Target, an SCP2 sterol-binding domain-containing protein from Bacilli: MSAQEVLQKIVEKVNREPGEVQGMNVIYQFELSNQETHQVRLHHDQAAYTEGSPEKADCTLICSQENFIKLVEGKLNPTTAMMTGKLKIKGNLSLAVKLQSILKAYQ

Starting binder, a nanobody (VHH): QLQLVESGGGLVQAGGSLRLSCTASGSADIMGWFRQGPGKEREFVAVIDGQLGRIYYVDSVKGRFTISRDNAKNTLYLQMNSLKSEDTAVYYCAAIAMPDGGTKTYWGKGTRVTVSS

Predicted starting complex, target first:
Amino acid sequence: MSAQEVLQKIVEKVNREPGEVQGMNVIYQFELSNQETHQVRLHHDQAAYTEGSPEKADCTLICSQENFIKLVEGKLNPTTAMMTGKLKIKGNLSLAVKLQSILKAYQ
Amino acid sequence: QLQLVESGGGLVQAGGSLRLSCTASGSADIMGWFRQGPGKEREFVAVIDGQLGRIYYVDSVKGRFTISRDNAKNTLYLQMNSLKSEDTAVYYCAAIAMPDGGTKTYWGKGTRVTVSS
Repeated sequence: MSAQEVLQKIVEKVNREPGEVQGMNVIYQFELSNQETHQVRLHHDQAAYTEGSPEKADCTLICSQENFIKLVEGKLNPTTAMMTGKLKIKGNLSLAVKLQSILKAYQ
Repeated sequence: QLQLVESGGGLVQAGGSLRLSCTASGSADIMGWFRQGPGKEREFVAVIDGQLGRIYYVDSVKGRFTISRDNAKNTLYLQMNSLKSEDTAVYYCAAIAMPDGGTKTYWGKGTRVTVSS
């Protein structure tokens, strides 16, 4: 499954059962190695997927599509990935940590 | 430029203990330990996330090693108990900070731990 397909499915699941994202008002951006850019907005217990970067993100994750899938599957530790250069975070680092639990919960 | 200085390495017999320290020249968001054994690649050992206080260990050291951090002193510790010969390695302190709004990783020079049988 591609990163776009993973994100779109997560958005659908969040909109059906928003408990893990309750109270969040943030924009996540994903910049993947094939020049793909994706945004997920979490607002009022709902999620929206957008291709590209139309809004200013609160937290940007920069990694390969392969490493993004590994992070979601729990096969790559996010802190280890940051220390080895496989994952770079711009913006709010705490949001990146929260996103790991969100991605695993709605996989 | 964040600087990291490790200390506390040495020679110890199997079953023994050592405590490693790492002093940082400033604050860091995440700090951890890696190690590189003879002929091996550098591997993750333990990490502590200062923002959420989460601690994670590699499976091979769970129950034997304890990571801790004194934020007032910018110092990271690794208490290593029940040491085994496979724990022989150069131990590296690592830290993540966000100097320009993005994560950057800093490494110490390492401290050598030798576990004799």

The site on the target combines a largely nonpolar helical surface (Thr79, Thr80, Met82, Met83, Thr84, Leu93, Val97 and Gln100) with a strand made of Lys88, Ile89 and Lys90. Loop residues Asn77, Leu87 and Gly91 complete it. Numbering is sequential along each chain and follows no antibody scheme. All structures and binding effects described here are computed, not measured.

## Round 1

Problem: The starting nanobody is the first running best. What does Ile96Trp, in its CDR3 loop, do?

Solution: Predicted affinity decreases sharply. Binder Ile96 rests against target Met82 and Met83, whereas the tryptophan variant cannot be placed reliably on the target. The rigid double ring is probably too bulky for this spot.

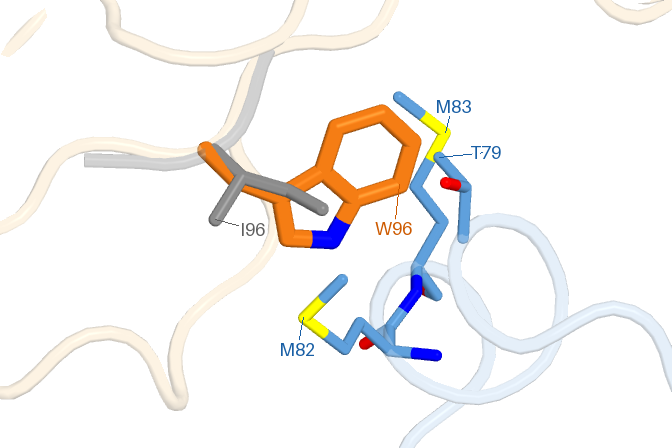
Ile96Trp laid onto the earlier pose, with the old side chain gray, the new one orange, and target Thr79, Met82 and Met83 blue. These views use one predicted model apiece and draw its polar contacts as dashes; only those that persist from model to model count as bonds in the text.

## Round 2

Problem: How does Met98Asp, further along CDR3, compare with the running best?

Solution: It is far inferior by the score. Binder Met98 lies across target Lys90, Gly91 and Leu93, and with aspartate no dependable binding arrangement emerges. Despite the nearby lysine, a short, charged side chain seems a poor substitute for a long, nonpolar one.

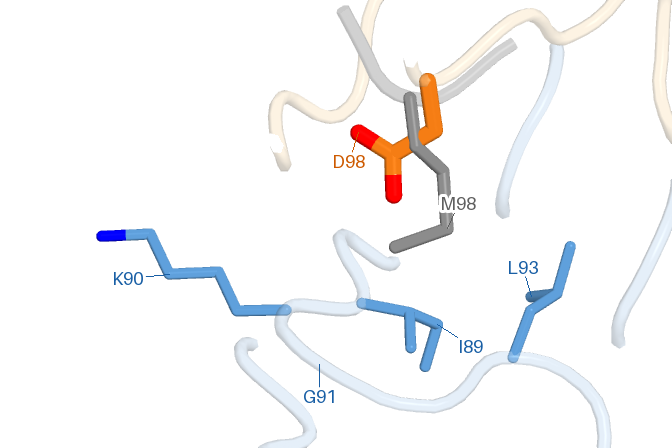
Met98Asp laid onto the earlier pose, beside target Ile89, Lys90, Gly91 and Leu93.

## Round 3

Problem: What follows from combining Asp29Tyr in CDR1 with Thr103Ser in CDR3?

Solution: The pair is predicted to be deleterious. Binder Asp29 originally touches target Leu93, while binder Thr103 sits against target Ile89 and hydrogen-bonds to its backbone. The variant's placement is uncertain, and neither edit can be blamed alone.

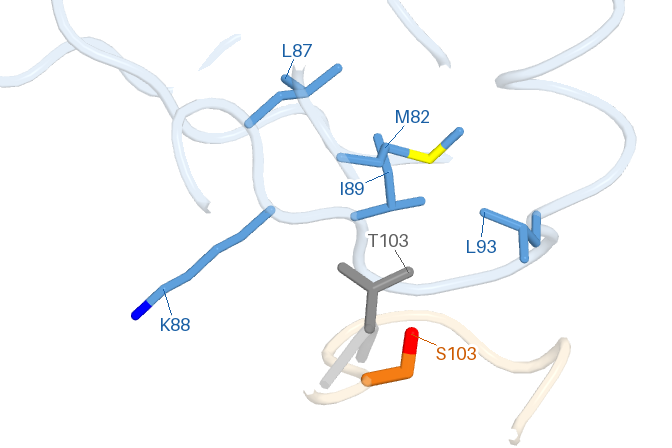
Thr103Ser with target Met82, Leu87, Lys88, Ile89 and Leu93.

## Round 4

Problem: How does the binder fare with Ile96Phe?

Solution: The modelled interaction gets much weaker. Isoleucine's contact with target Met82 and Met83 gives way to a complex too uncertain to interpret. Even a single aromatic ring appears to fit badly here.

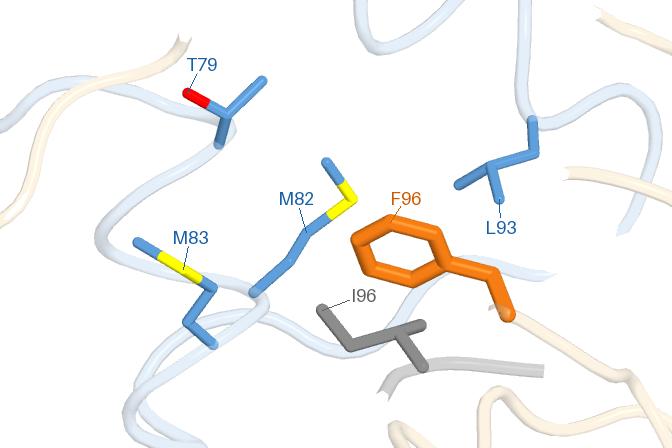
Ile96Phe with target Thr79, Met82, Met83 and Leu93.

## Round 5

Problem: What happens when CDR3 takes both Met98Ser and Thr103Phe?

Solution: Predicted affinity decreases greatly, and the starting design remains the running best. Binder Met98 and Thr103 both engage the target stretch from Ile89 to Leu93, and the variant finds no convincing position. Lost nonpolar contact from the first edit or crowding from the second could be responsible.

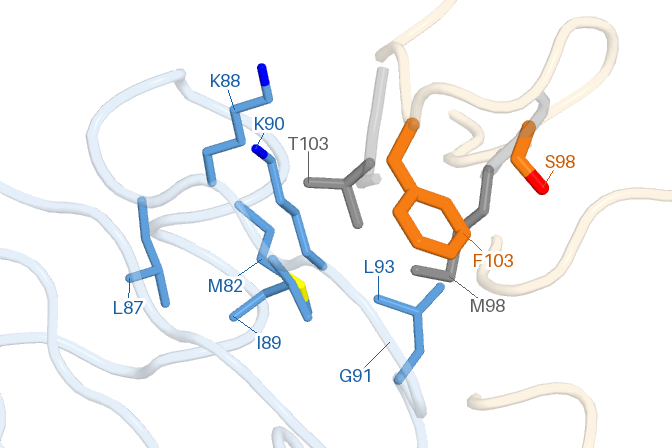
Thr103Phe and Met98Ser near target Met82, Leu87 to Gly91, and Leu93.

## Round 6

Problem: Gly102Thr adds a side chain within CDR3. What is the effect?

Solution: The edit is predicted to be beneficial and joins the running best. Like the glycine, binder Thr102 only grazes target Lys88, Ile89 and Lys90, so direct contact does not explain the gain. Elsewhere, binder Ile30 now meets target Met82, and binder Phe34 meets target Thr84. Threonine allows less backbone freedom than glycine and may steady the loop.

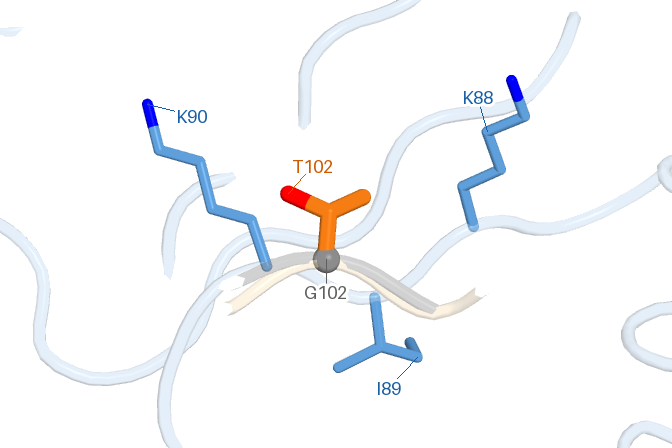
Gly102Thr beside target Lys88, Ile89 and Lys90.

## Round 7

Problem: With Thr102 in the binder, what do Asp29Phe and Ile96Leu do together?

Solution: The modelled interaction gets much stronger, and both edits are carried forward. Binder Phe29 takes over the contact with target Leu93, and binder Leu96 keeps those with target Met82 and Met83, although binder Ile30 leaves Met82. A phenyl ring should suit a leucine neighbor better than a carboxylate does, and leucine's branching may fit the methionines better. The share due to each edit is unknown.

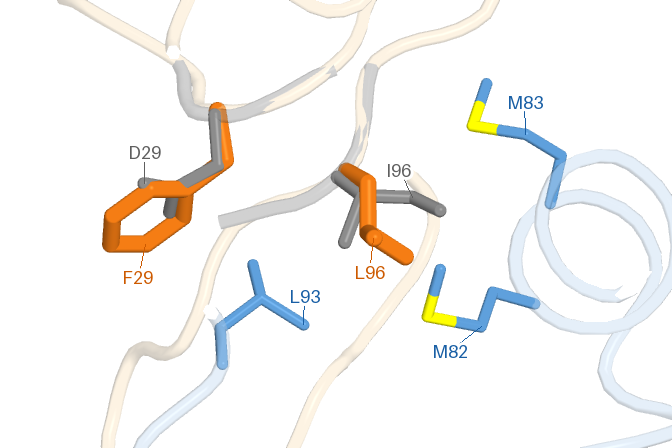
Ile96Leu and Asp29Phe with target Met82, Met83 and Leu93.

## Round 8

Problem: Where does Gln51Leu, in CDR2, rank against the running best?

Solution: It is superior by the score and becomes the running best. Binder Gln51 hydrogen-bonds to target Ser94, while the leucine instead leans on target Leu93. Binder Asp49 also gains contact and a hydrogen bond with target Thr79, and binder Leu52 reaches target Gln100. Together, these gains plausibly outweigh the lost bond.

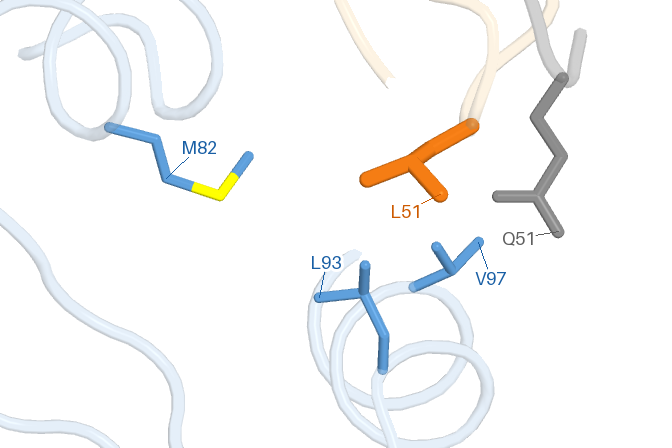
Gln51Leu, with the old binder laid onto the new pose, near target Met82, Leu93 and Val97.

## Round 9

Problem: What does Leu96Phe do in this updated binder?

Solution: It is predicted to be strongly deleterious. In the running best, binder Leu96 contacts target Met82, and phenylalanine reaches both Met82 and Met83. The contacts alone do not explain the loss, but round 4 also suggests that a flat, rigid ring is the wrong shape here.

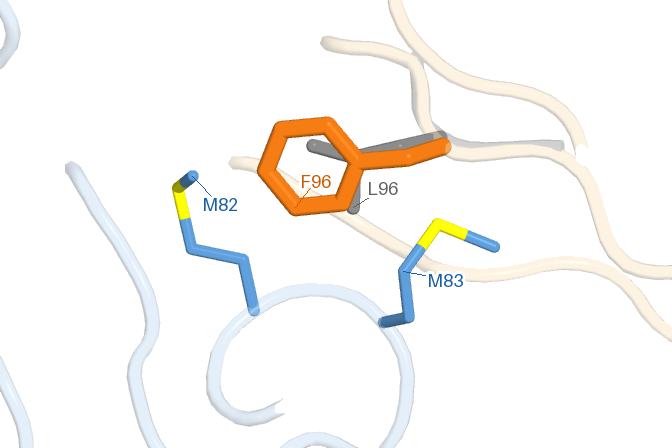
Leu96Phe beside target Met82 and Met83.

## Round 10

Problem: How does the binder respond to Met98Gly?

Solution: There is a large decrease in predicted affinity. Methionine covers target Lys90, Gly91 and Leu93, while glycine makes no lasting contact. This side chain probably anchors CDR3, which would also fit the results with aspartate and serine.

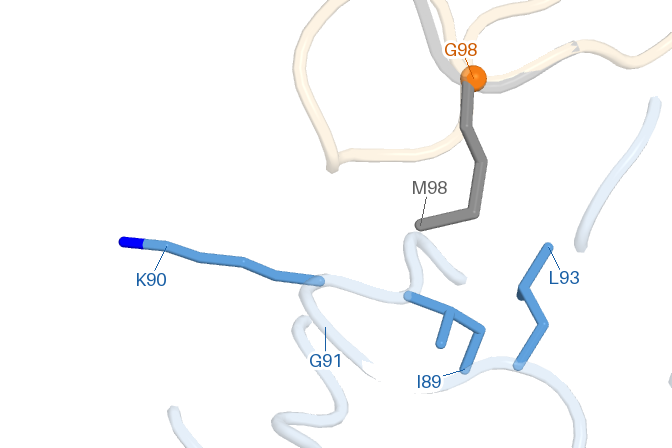
Met98Gly with target Ile89, Lys90, Gly91 and Leu93.

## Round 11

Problem: What comes of Ala94Leu, at the base of CDR3?

Solution: The modelled interaction gets weaker. Binder Ala94 only brushes target Met83, whereas leucine presses against it, and binder Val47 now touches it too. The added contact brings no reward, perhaps because leucine crowds the space that the methionine occupies.

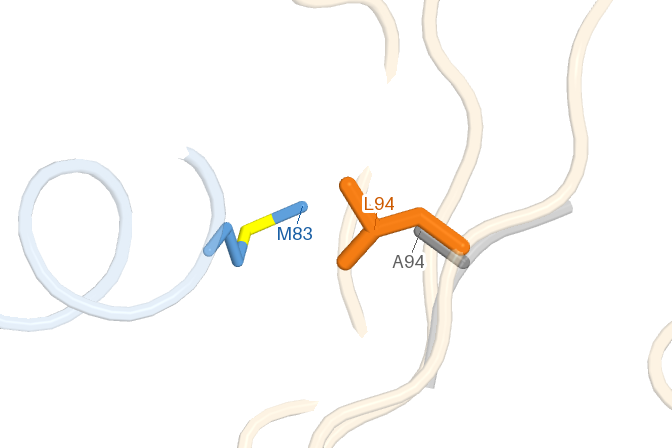
Ala94Leu beside target Met83.

## Round 12

Problem: How do Leu51Val in CDR2 and Thr105Trp in CDR3 fare as a pair?

Solution: By the score, the variant is far inferior. Before the edits, binder Leu51 touches target Leu93, and binder Thr105 hydrogen-bonds to the backbone of target Met82 and Met83 while resting against the latter. Afterward there is no trustworthy model of the complex. Tryptophan lacks the small hydroxyl group and valine has less reach, so either edit could contribute.

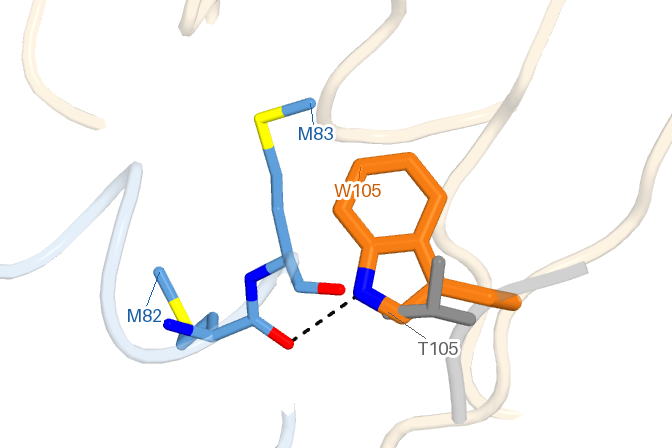
Thr105Trp beside target Met82 and Met83.

## Round 13

Problem: What is the effect of Ile30Ala in CDR1?

Solution: It is predicted to be neutral, and the running best keeps Ile30. Isoleucine contacts target Thr79 and Met83, which alanine scarcely reaches. Binder Phe29, Val47 and Leu51 gain contacts with target Met82, Met83 and Val97, respectively, while binder Leu52 and Tyr56 lose theirs with target Gln100 and Thr79. These shifts may roughly cancel.

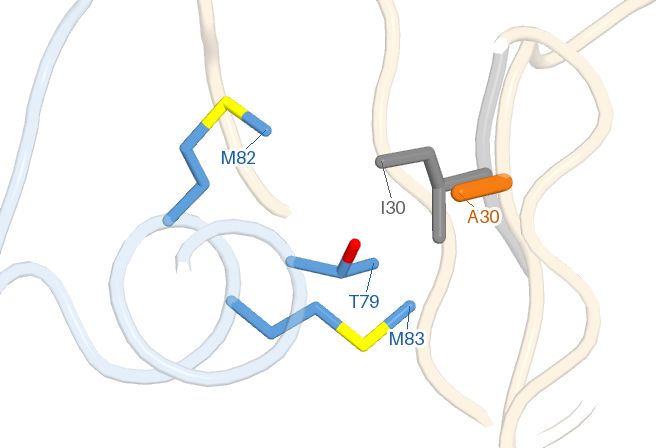
Ile30Ala with target Thr79, Met82 and Met83.

## Round 14

Problem: What does Tyr56Ser, at the edge of CDR2, do?

Solution: Predicted affinity stays about the same, and the edit is not kept. Binder Tyr56 lies against target Thr79, while serine has no persistent partner. The ring's contact therefore seems to contribute little.

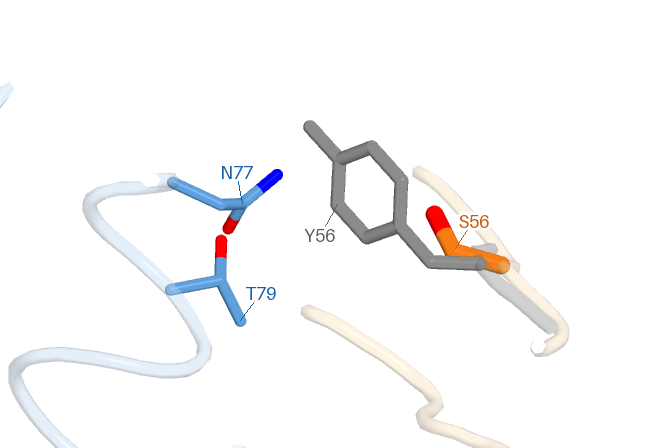
Tyr56Ser near target Asn77 and Thr79.

## Round 15

Problem: How does the binder rank with Asp49Glu in CDR2 and Thr102Ile in CDR3?

Solution: It is inferior by the score. Binder Glu49 preserves the contact and hydrogen bond with target Thr79, and binder Ile102 settles against target Lys88 and Lys90, which threonine only skims. However, binder Leu51, Leu52 and Tyr56 part from target Leu93, Gln100 and Thr79, respectively. The longer glutamate might displace CDR2, but the effects of the edits cannot be separated.

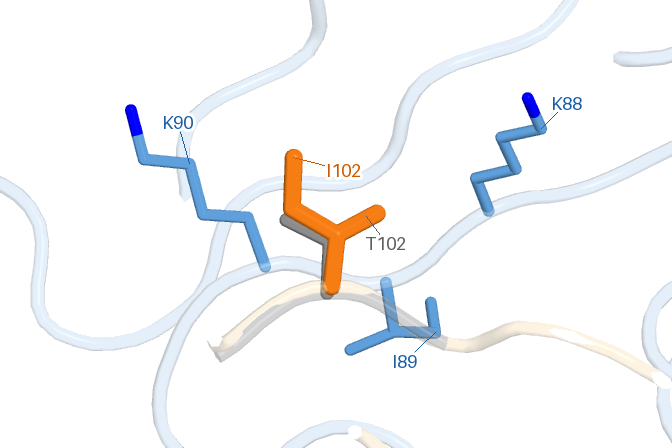
Thr102Ile beside target Lys88, Ile89 and Lys90.

## Round 16

Problem: What happens with Leu96Met in the binder?

Solution: The modelled interaction is essentially unchanged, so leucine stays. Methionine retains the contact with target Met82 and adds Met83. Phenylalanine reaches the same partners yet fares much worse, which suggests that a flexible chain of about leucine's size adapts where a ring cannot.

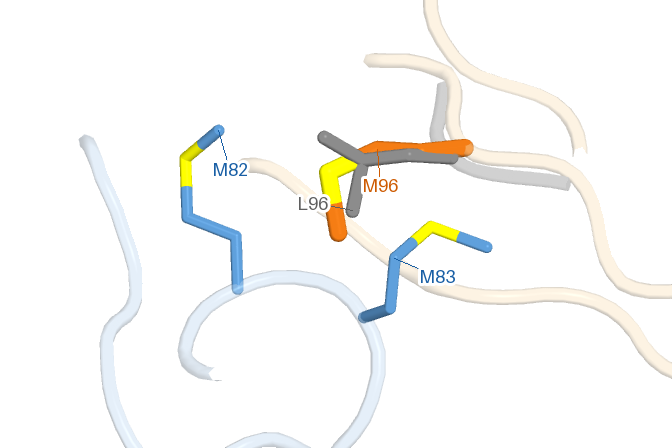
Leu96Met beside target Met82 and Met83.

## Round 17

Problem: How does Leu96Tyr compare with the running best?

Solution: Predicted affinity decreases steeply. Binder Tyr96 touches target Met83 as well as Met82 and hydrogen-bonds to the backbone of target Leu87. Binder Ile30 and Leu51 also reach target Met82, but binder Met98 loses target Lys90. As with the other aromatics here, accommodating the ring probably costs more than any new contacts return.

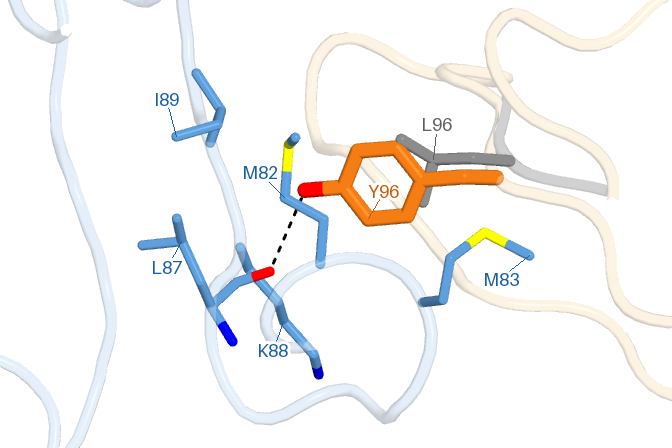
Leu96Tyr with target Met82, Met83, Leu87, Lys88 and Ile89.

## Round 18

Problem: What does the binder edit Thr103Ser do on its own?

Solution: It is predicted to be highly deleterious. Serine keeps threonine's contact and hydrogen bonds with target Ile89, so the local contacts do not explain the drop. Elsewhere, binder Asp49 and Leu52 lose target Thr79 and Gln100, binder Arg54 and Tyr56 gain hydrogen bonds to target Ser101 and Gln100, and binder Leu96 meets target Met83. Threonine's branched side chain favors an extended backbone and may help hold the binder's orientation.

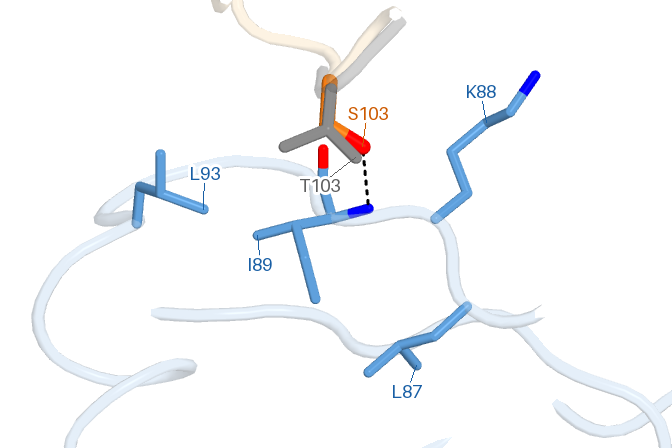
Thr103Ser with target Leu87, Lys88, Ile89 and Leu93.

## What the predictions favor

The best design overall comes from round 8 and carries Asp29Phe, Gln51Leu, Ile96Leu and Gly102Thr. It is far superior to the start by the score, and its interface is predicted with confidence.

Final sequence: QLQLVESGGGLVQAGGSLRLSCTASGSAFIMGWFRQGPGKEREFVAVIDGLLGRIYYVDSVKGRFTISRDNAKNTLYLQMNSLKSEDTAVYYCAALAMPDGTTKTYWGKGTRVTVSS

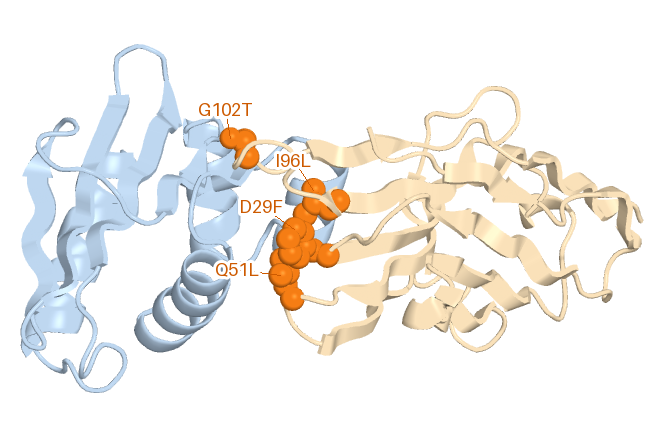
The whole final complex, with the target pale blue, the binder pale orange, and side chains that differ from the start as orange spheres.

Along the target's strand, the predictions favor a CDR3 that pairs backbone to backbone, with binder Gly101 bonded to target Gly91 and binder Thr103 to target Ile89. They prefer threonine to serine at binder position 103, and threonine to glycine at 102. The long, nonpolar side chain of binder Met98 appears central, covering target Lys90, Gly91 and Leu93.

Around target Met82 and Met83, fit seems to matter more than added contact. The favored binder has leucine or methionine at 96, a small alanine at 94, and Thr105 bonding to the target backbone. Around target Leu93, the predictions favor nonpolar partners: binder Leu51 and possibly Phe29, which is introduced only alongside Leu96. Binder Asp49 supplies a hydrogen bond to target Thr79, while binder positions 30 and 56 each tolerate a smaller residue.

The predictions argue against aromatic rings at binder position 96, short or acidic replacements at 98, extra bulk at 94 and serine at 103. They also disfavor Leu51Val with Thr105Trp, and Asp49Glu with Thr102Ile, although these are judged only as pairs.